# Fitting a nanobody to a Pseudomonas Ig-like domain

How does a binder grip a surface that mixes oily side chains with charged ones? It must cover the first without stranding the second away from water or a partner. Our target, a bacterial Ig-like domain-containing protein from an unclassified Pseudomonas, poses this problem with isoleucines and a leucine lying near several glutamates and an arginine. Every structure and outcome here is computed, and none is measured.

Target sequence: MSTPIVDKPEIILPTEGAEESLRPTFIGTAIIGGKVTVALHDGTVLGSVDVMSSGQWQVPSLSSWEKGKYKVKARQNVGGVDSEWTELRTFTVVG

Starting nanobody: EVQLVESGGGLVQAGGSLRLSCVASGIDVDSSALAWYRQPPGNERDWVATIFEGHIKYADSVKGRFTVSRDNAKNTLYLQMNSLEPEDTATYYCWDAFNRIWGQGTLVTVSS

The two are predicted to dock like this:
Amino acid sequence: MSTPIVDKPEIILPTEGAEESLRPTFIGTAIIGGKVTVALHDGTVLGSVDVMSSGQWQVPSLSSWEKGKYKVKARQNVGGVDSEWTELRTFTVVG
Amino acid sequence: EVQLVESGGGLVQAGGSLRLSCVASGIDVDSSALAWYRQPPGNERDWVATIFEGHIKYADSVKGRFTVSRDNAKNTLYLQMNSLEPEDTATYYCWDAFNRIWGQGTLVTVSS
């Protein structure tokens, strides 16, 4: 019996290597009806949101980040099944 | 097939202006997440600006001097570059984040 497979979401913003303010917002696309989780490379969860009817999702920052280079990833859950994580997205918080 | 074709590069004196164009096919520029990157000679590709829906962001090094815009009728992304400095010398690339497609680039050389 094969395990159900759910496609990874897409991270759209920030684009690779982009500079962000102290409160970056993560924006992307995913399967309508799914729930997207965004995390740092080390697994620290930054937020989870339902996918909007447009197929887009947004995870705002609740507090200011320290300046520096960061890597984030995302995955989605559809019908109780988690996708794999996306590849890491690199960006820099500059203020 | 998605294609991005940059143009408008050239030689310009410091303090001058250029407008770069990125003509798209296979996507609509108004619904895409598009970005400008640049690669200075002998260096890595650096992010310049991103436009997606109402979100427009610029690298600190170009804020106030560069402006991104779109012309949906011509399916073209623009980069207006004012007050150019020698440090702006680079090959400029258009990037489509949805399809992960680069253009082939257009060279901008800013002389002092």
């Amino acid at each position: 019996m094969s395990t159900p497979i759910v496609d990874k979401p897409e991270i759209i913003l920030p684009t690779e290597g982009a500079e962000e303010s102290l409160r970056p917002t993560f924006i992307g696309t995913a399967i309508i009806g799914g729930k997207v989780t965004v995390a740092l490379h080390d697994g620290t969860v930054l937020g989870s949101v339902d996918v909007m009817s447009s197929g887009q999702w947004q995870v705002p920052s609740l507090s200011s980040w320290e300046k520096g280079k960061y890597k984030v990833k995302a995955r989605q859950n559809v019908g109780g099944v988690d996708s794999e994580w996306t590849e890491l997205r690199t960006f820099t918080v500059v203020g | 097939e998605v294609q991005l074709v940059e143009s408008g590069g050239g030689l310009v004196q410091a303090g001058g202006s250029l407008r770069l164009s990125c003509v798209a096919s296979g996507i609509d520029v108004d619904s895409s997440a598009l970005a400008w990157y640049r690669q200075p000679p002998g260096n890595e590709r650096d992010w310049v600006a991103t436009i997606f829906e109402g979100h427009i962001k610029y690298a600190d090094s170009v804020k106030g001097r560069f402006t991104v815009s779109r012309d949906n009728a011509k399916n073209t992304l623009y980069l207006q570059m004012n007050s150019l400095e020698p440090e702006d010398t680079a090959t400029y690339y258009c990037w489509d984040a949805f399809n992960r497609i680069w253009g082939q680039g257009t060279l901008v050389t800013v002389s002092s």

Numbering runs sequentially along each chain, not by an antibody scheme. Mutations are always in the binder, each made on the running best.

## 1. F98K

Phe98, in the binder's CDR3, rests against target Ile12. What does lysine do there?

The mutant ranks worse and has no reliable placement. A charged side chain probably covers isoleucine less well than an aromatic ring.

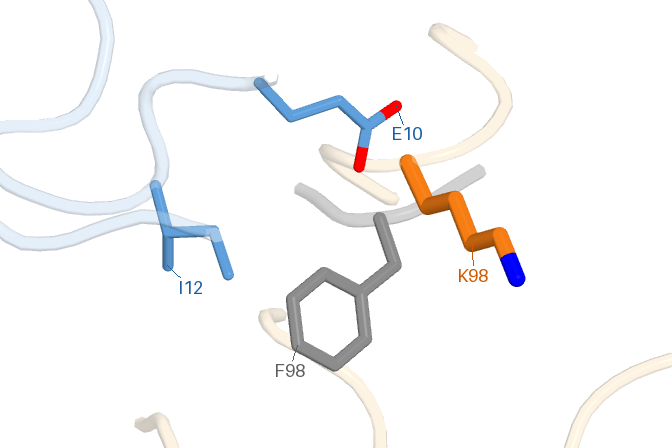
F98K beside target Glu10 and Ile12, with the old side chain gray, the new one orange and target residues blue. Dashes in these pictures mark polar contacts in a single prediction; the description keeps to bonds found in a majority of the models.

## 2. R100G

Binder Arg100, also in CDR3, forms a salt bridge with target Glu10 but lies near the like-charged Arg89. What happens without its side chain?

Binding is predicted to suffer greatly, and the pose becomes uncertain. Glycine may both remove a useful charge and loosen the loop.

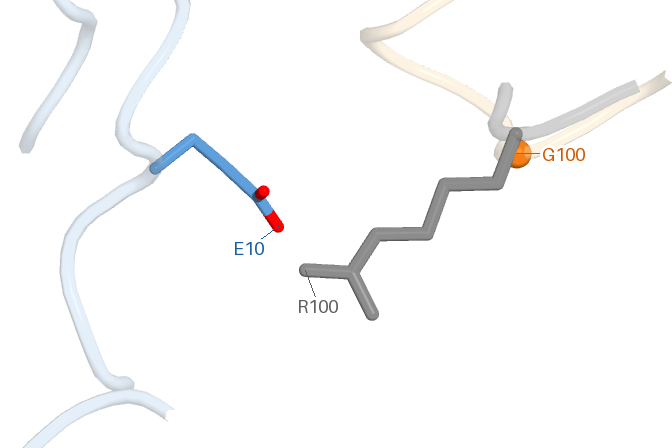
R100G with target Glu10.

## 3. F52R and H55G

In CDR2, Phe52 covers target Ile12 and Leu13, while His55 covers Leu13 and Ile27. How do arginine and glycine compare?

This mutant ranks far worse, with no dependable pose. Two rings leave a hydrophobic patch together, so either loss could be responsible.

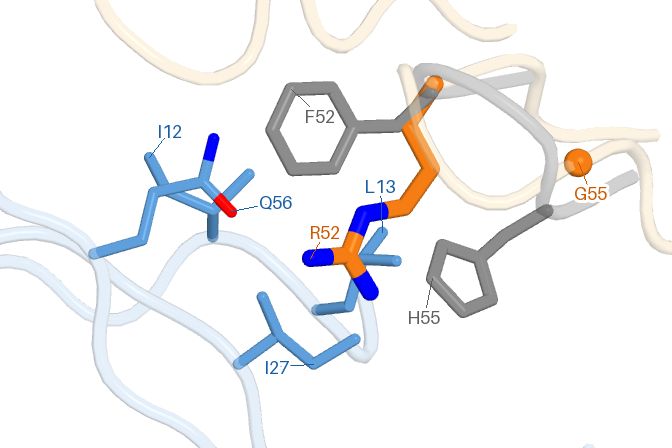
F52R and H55G laid onto the earlier pose, with target Ile12, Leu13, Ile27 and Gln56.

## 4. K57Y and A97D

Binder Lys57 pairs with target Glu20, and Ala97 grazes target Ile12 and Thr15. What follows from tyrosine and aspartate?

The pair is predicted to impair binding severely, and placement is unclear. The cause could be the forfeited salt bridge or a short carboxylate beside Ile12.

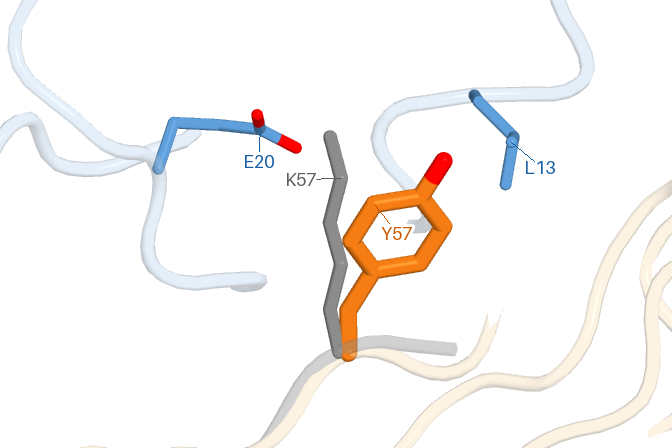
K57Y laid onto the earlier pose, with target Leu13 and Glu20.

## 5. F52M and E53G

Next to Phe52, which lies on target Ile12 and Leu13, binder Glu53 hydrogen-bonds to target Gln56. What do methionine and glycine make of this loop?

The ranking is far worse, and no trustworthy pose emerges. Losing the ring or making CDR2 more flexible might each explain it.

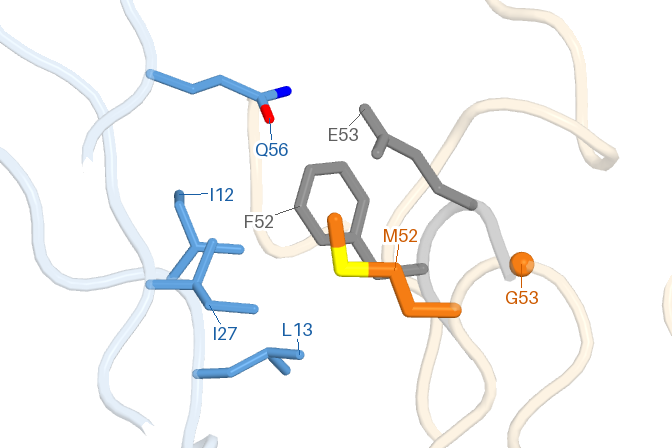
F52M and E53G with target Ile12, Leu13, Ile27 and Gln56.

## 6. F52W and A97L

Phe52 contacts target Ile12 and Leu13, and Ala97 only brushes Ile12 and Thr15. What if both grow?

The mutant ranks better and becomes the running best, carrying both mutations forward. Trp52 spans target Ile12, Ile27, Thr29 and Gln56, and Leu97 meets Ile12, although binder His55 loses touch with Ile27. Broader hydrophobic coverage is the likely gain, but neither mutation can be credited alone.

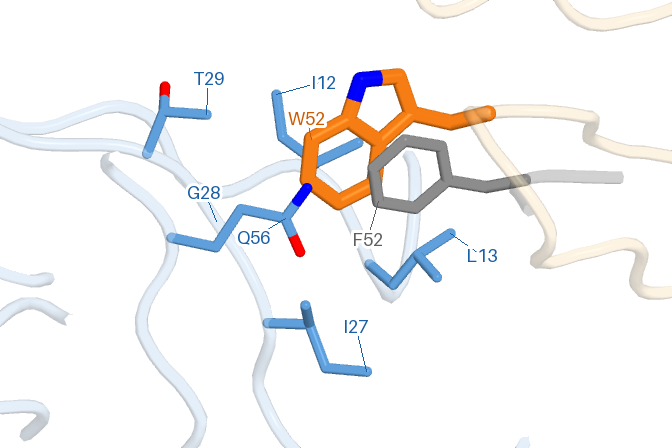
F52W with target Ile12, Leu13, Ile27, Gly28, Thr29 and Gln56.

## 7. L97E

Binder Leu97 now sits against target Ile12. How does a charge fare here?

Glutamate is predicted to improve binding, and it joins the running best. Glu97 keeps the Ile12 contact and adds a salt bridge to target Arg89. It seems to serve both chemistries, with its carbon stem against the isoleucine and its tip at the arginine.

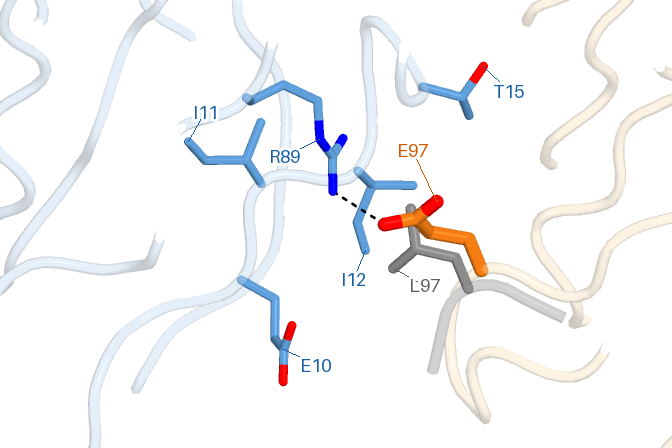
L97E with target Glu10, Ile11, Ile12, Thr15 and Arg89.

## 8. H55Y

In the running best, binder His55 again touches target Leu13 and Ile27. What does tyrosine change?

The ranking stays about level, so histidine remains. Tyr55 keeps both contacts and hydrogen-bonds to target Gln58, but the Glu97 contact with target Ile12 and the Arg100 bridge to target Glu10 disappear. Gains and losses may cancel.

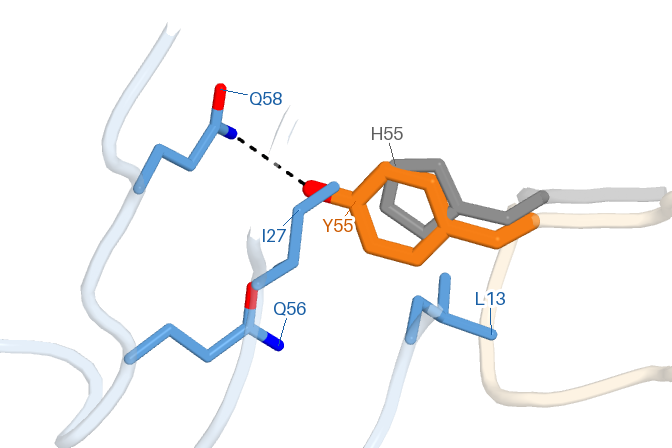
H55Y with target Leu13, Ile27, Gln56 and Gln58.

## 9. E53L and R100K

Binder Glu53 bonds to target Gln56, and Arg100 to target Glu10. What comes of leucine and lysine?

Predicted binding hardly moves, and neither mutation is kept. Leu53 scarcely reaches Gln56, while Lys100 lacks the bridge and sits near target Arg89. Neither original bond appears essential, so the earlier glycine at 100 probably costs more than a salt bridge.

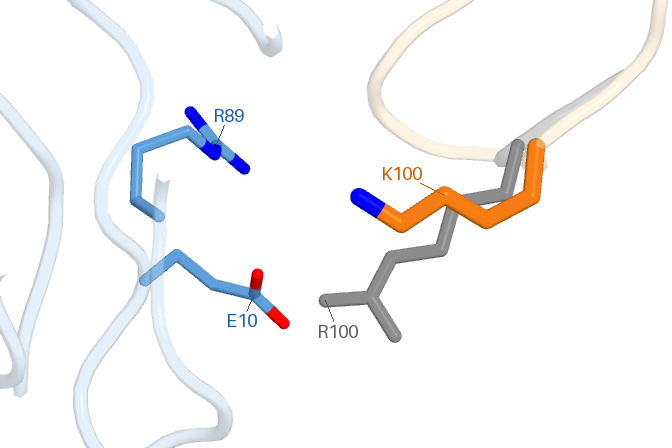
R100K with target Glu10 and Arg89.

## 10. T50L

Thr50, in CDR2, both lies against target Thr15 and hydrogen-bonds to it. How does leucine do?

It ranks far worse, leaving the pose unresolved. Leucine has no hydroxyl and may be too bulky for the spot.

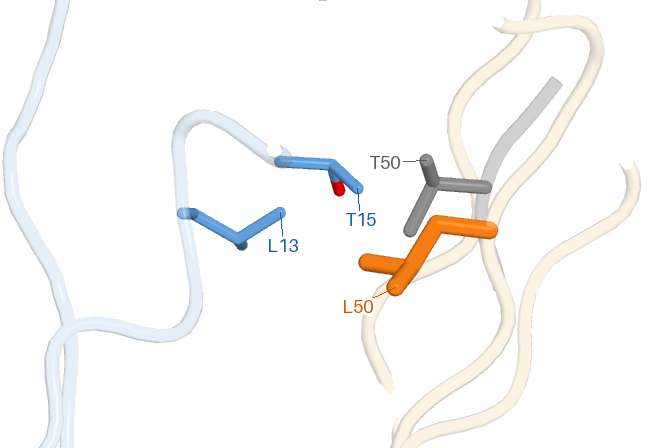
T50L with target Leu13 and Thr15.

## 11. D28S

Asp28, in CDR1, has no lasting contact with the target. What is the effect of serine?

The mutant ranks about the same and is not adopted. Ser28 also stays clear of the target, which probably explains the indifference.

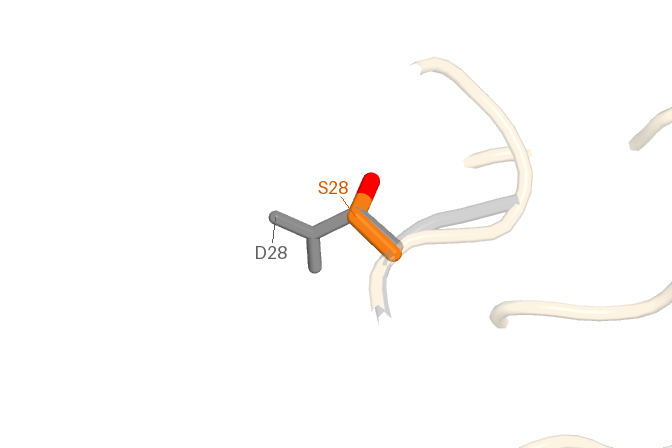
D28S, with no target residue near enough to draw.

## 12. E97Y and R100N

Binder Glu97 contacts target Ile12 and Arg89, while Arg100 pairs with target Glu10. What happens with tyrosine and asparagine?

Predicted binding falls sharply, and no convincing pose remains. Both CDR3 charges go at once and a ring arrives, so the cause cannot be isolated.

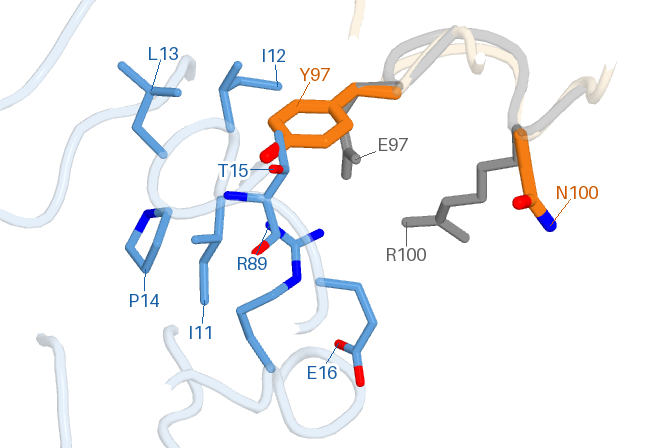
E97Y and R100N laid onto the earlier pose, with target Ile11 through Glu16 and Arg89.

## 13. E97W

What if tryptophan alone replaces Glu97, the partner of target Ile12 and Arg89?

This mutant ranks far worse and cannot be placed with confidence. Uncharged alanine and leucine both allow a pose here, so crowding probably adds to the loss of the salt bridge.

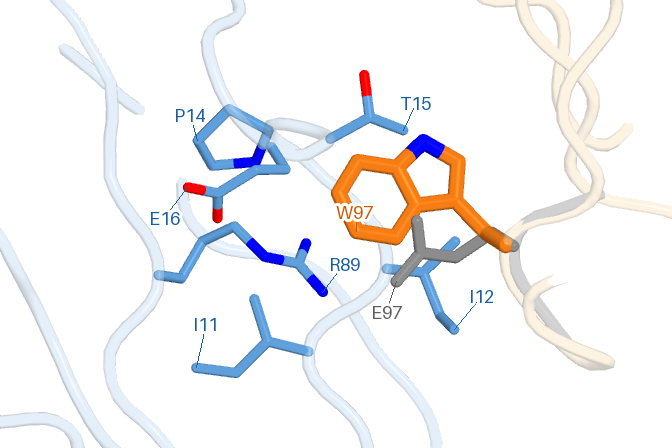
E97W laid onto the earlier pose, with target Ile11, Ile12, Pro14, Thr15, Glu16 and Arg89.

## 14. T50G

Binder Thr50 offers target Thr15 a hydrogen bond and close packing. How does glycine compare?

It is predicted to impair binding greatly, with no settled pose. Since larger and smaller residues both fare badly, the site probably favors threonine's shape, its hydroxyl, or both.

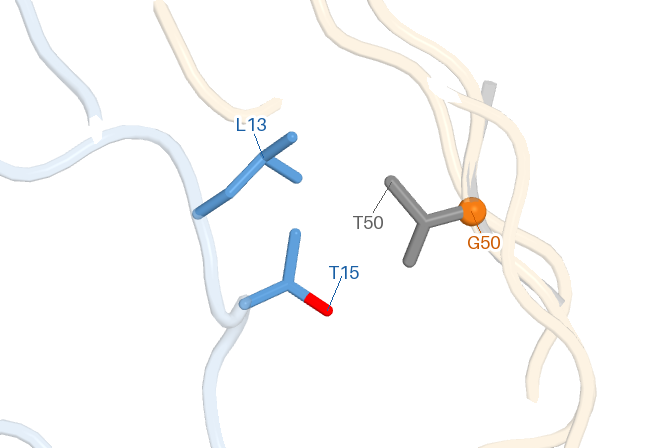
T50G with target Leu13 and Thr15.

## 15. W52Y and R100K

Trp52 in the running best covers target Ile12, Leu13, Ile27, Gly28, Thr29 and Gln56, and Arg100 bridges to target Glu10. Where do tyrosine and lysine lead?

The ranking is far worse, and the pose is in doubt. Lys100 is tolerated alongside Leu53, so suspicion falls on the smaller, hydroxyl-bearing ring at 52, though it is not tested alone.

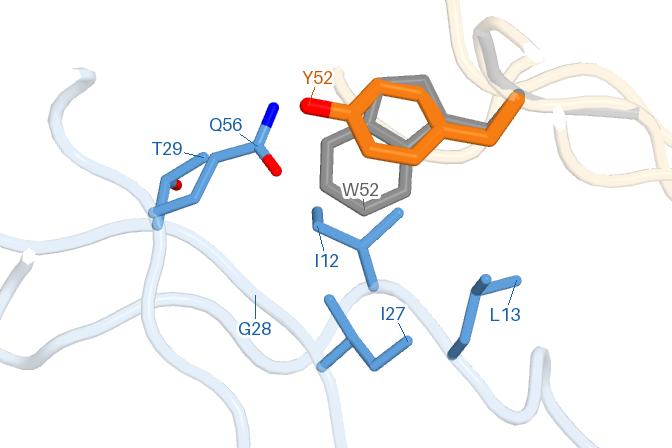
W52Y laid onto the earlier pose, with target Ile12, Leu13, Ile27, Gly28, Thr29 and Gln56.

## 16. E53L and A59L

Binder Glu53 hydrogen-bonds to target Gln56, and Ala59 just skims target Glu19. What do two leucines bring?

They rank far worse. Leu53 hardly touches Gln56, Leu59 presses on Glu19, and framework Tyr37 stops packing against target Glu16. Given the earlier tolerance of Leu53, Leu59 is the likelier cause, perhaps by nudging the target's acidic loop.

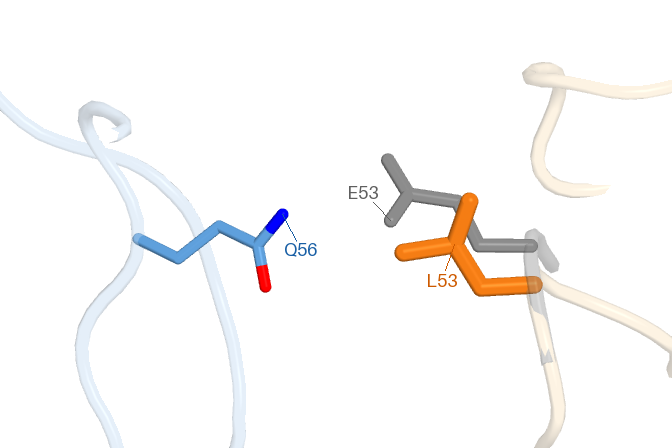
E53L with target Gln56.

## 17. T50S and A59N

Binder Thr50 grips target Thr15, while Ala59 lightly meets target Glu19. How do serine and asparagine fare?

A large loss of binding is predicted, without a credible pose. Serine keeps a hydroxyl but drops a methyl group, and asparagine enlarges position 59; either could matter.

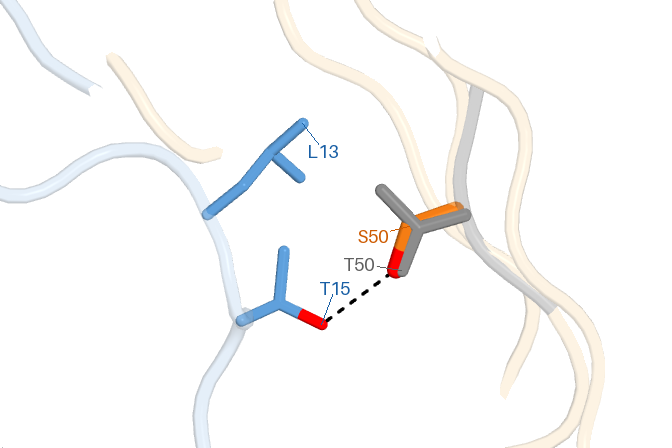
T50S with target Leu13 and Thr15.

## What this target wants

The best design overall is the mutant from trial 7, which differs from the start by F52W and A97E. It ranks far better than the start, and its modelled interface is moderately confident.

Final nanobody: EVQLVESGGGLVQAGGSLRLSCVASGIDVDSSALAWYRQPPGNERDWVATIWEGHIKYADSVKGRFTVSRDNAKNTLYLQMNSLEPEDTATYYCWDEFNRIWGQGTLVTVSS

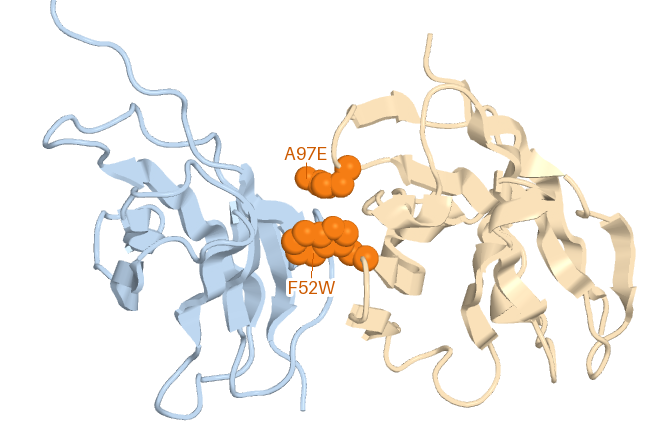
The final complex, with the target pale blue, the binder pale orange and side chains that differ from the start as orange spheres.

The predictions favor aromatic cover for the target's Ile12, Leu13 and Ile27: tryptophan at binder position 52, phenylalanine at 98, and histidine or tyrosine at 55. At 97 they favor glutamate, which reaches target Arg89 while touching Ile12.

Along the target's loop, they favor threonine at binder position 50 against Thr15 and, less certainly, alanine at 59 and lysine at 57 opposite Glu20. The binder's framework residues Tyr37, Trp47 and Asp60 also contact this loop but are untested. Position 100 appears to suit a long, positive side chain, while 28 and probably 53 allow more freedom.

The predictions argue against large rings at 97, lysine at 98, glycine at 100, leucine or glycine at 50, and probably added bulk at 59.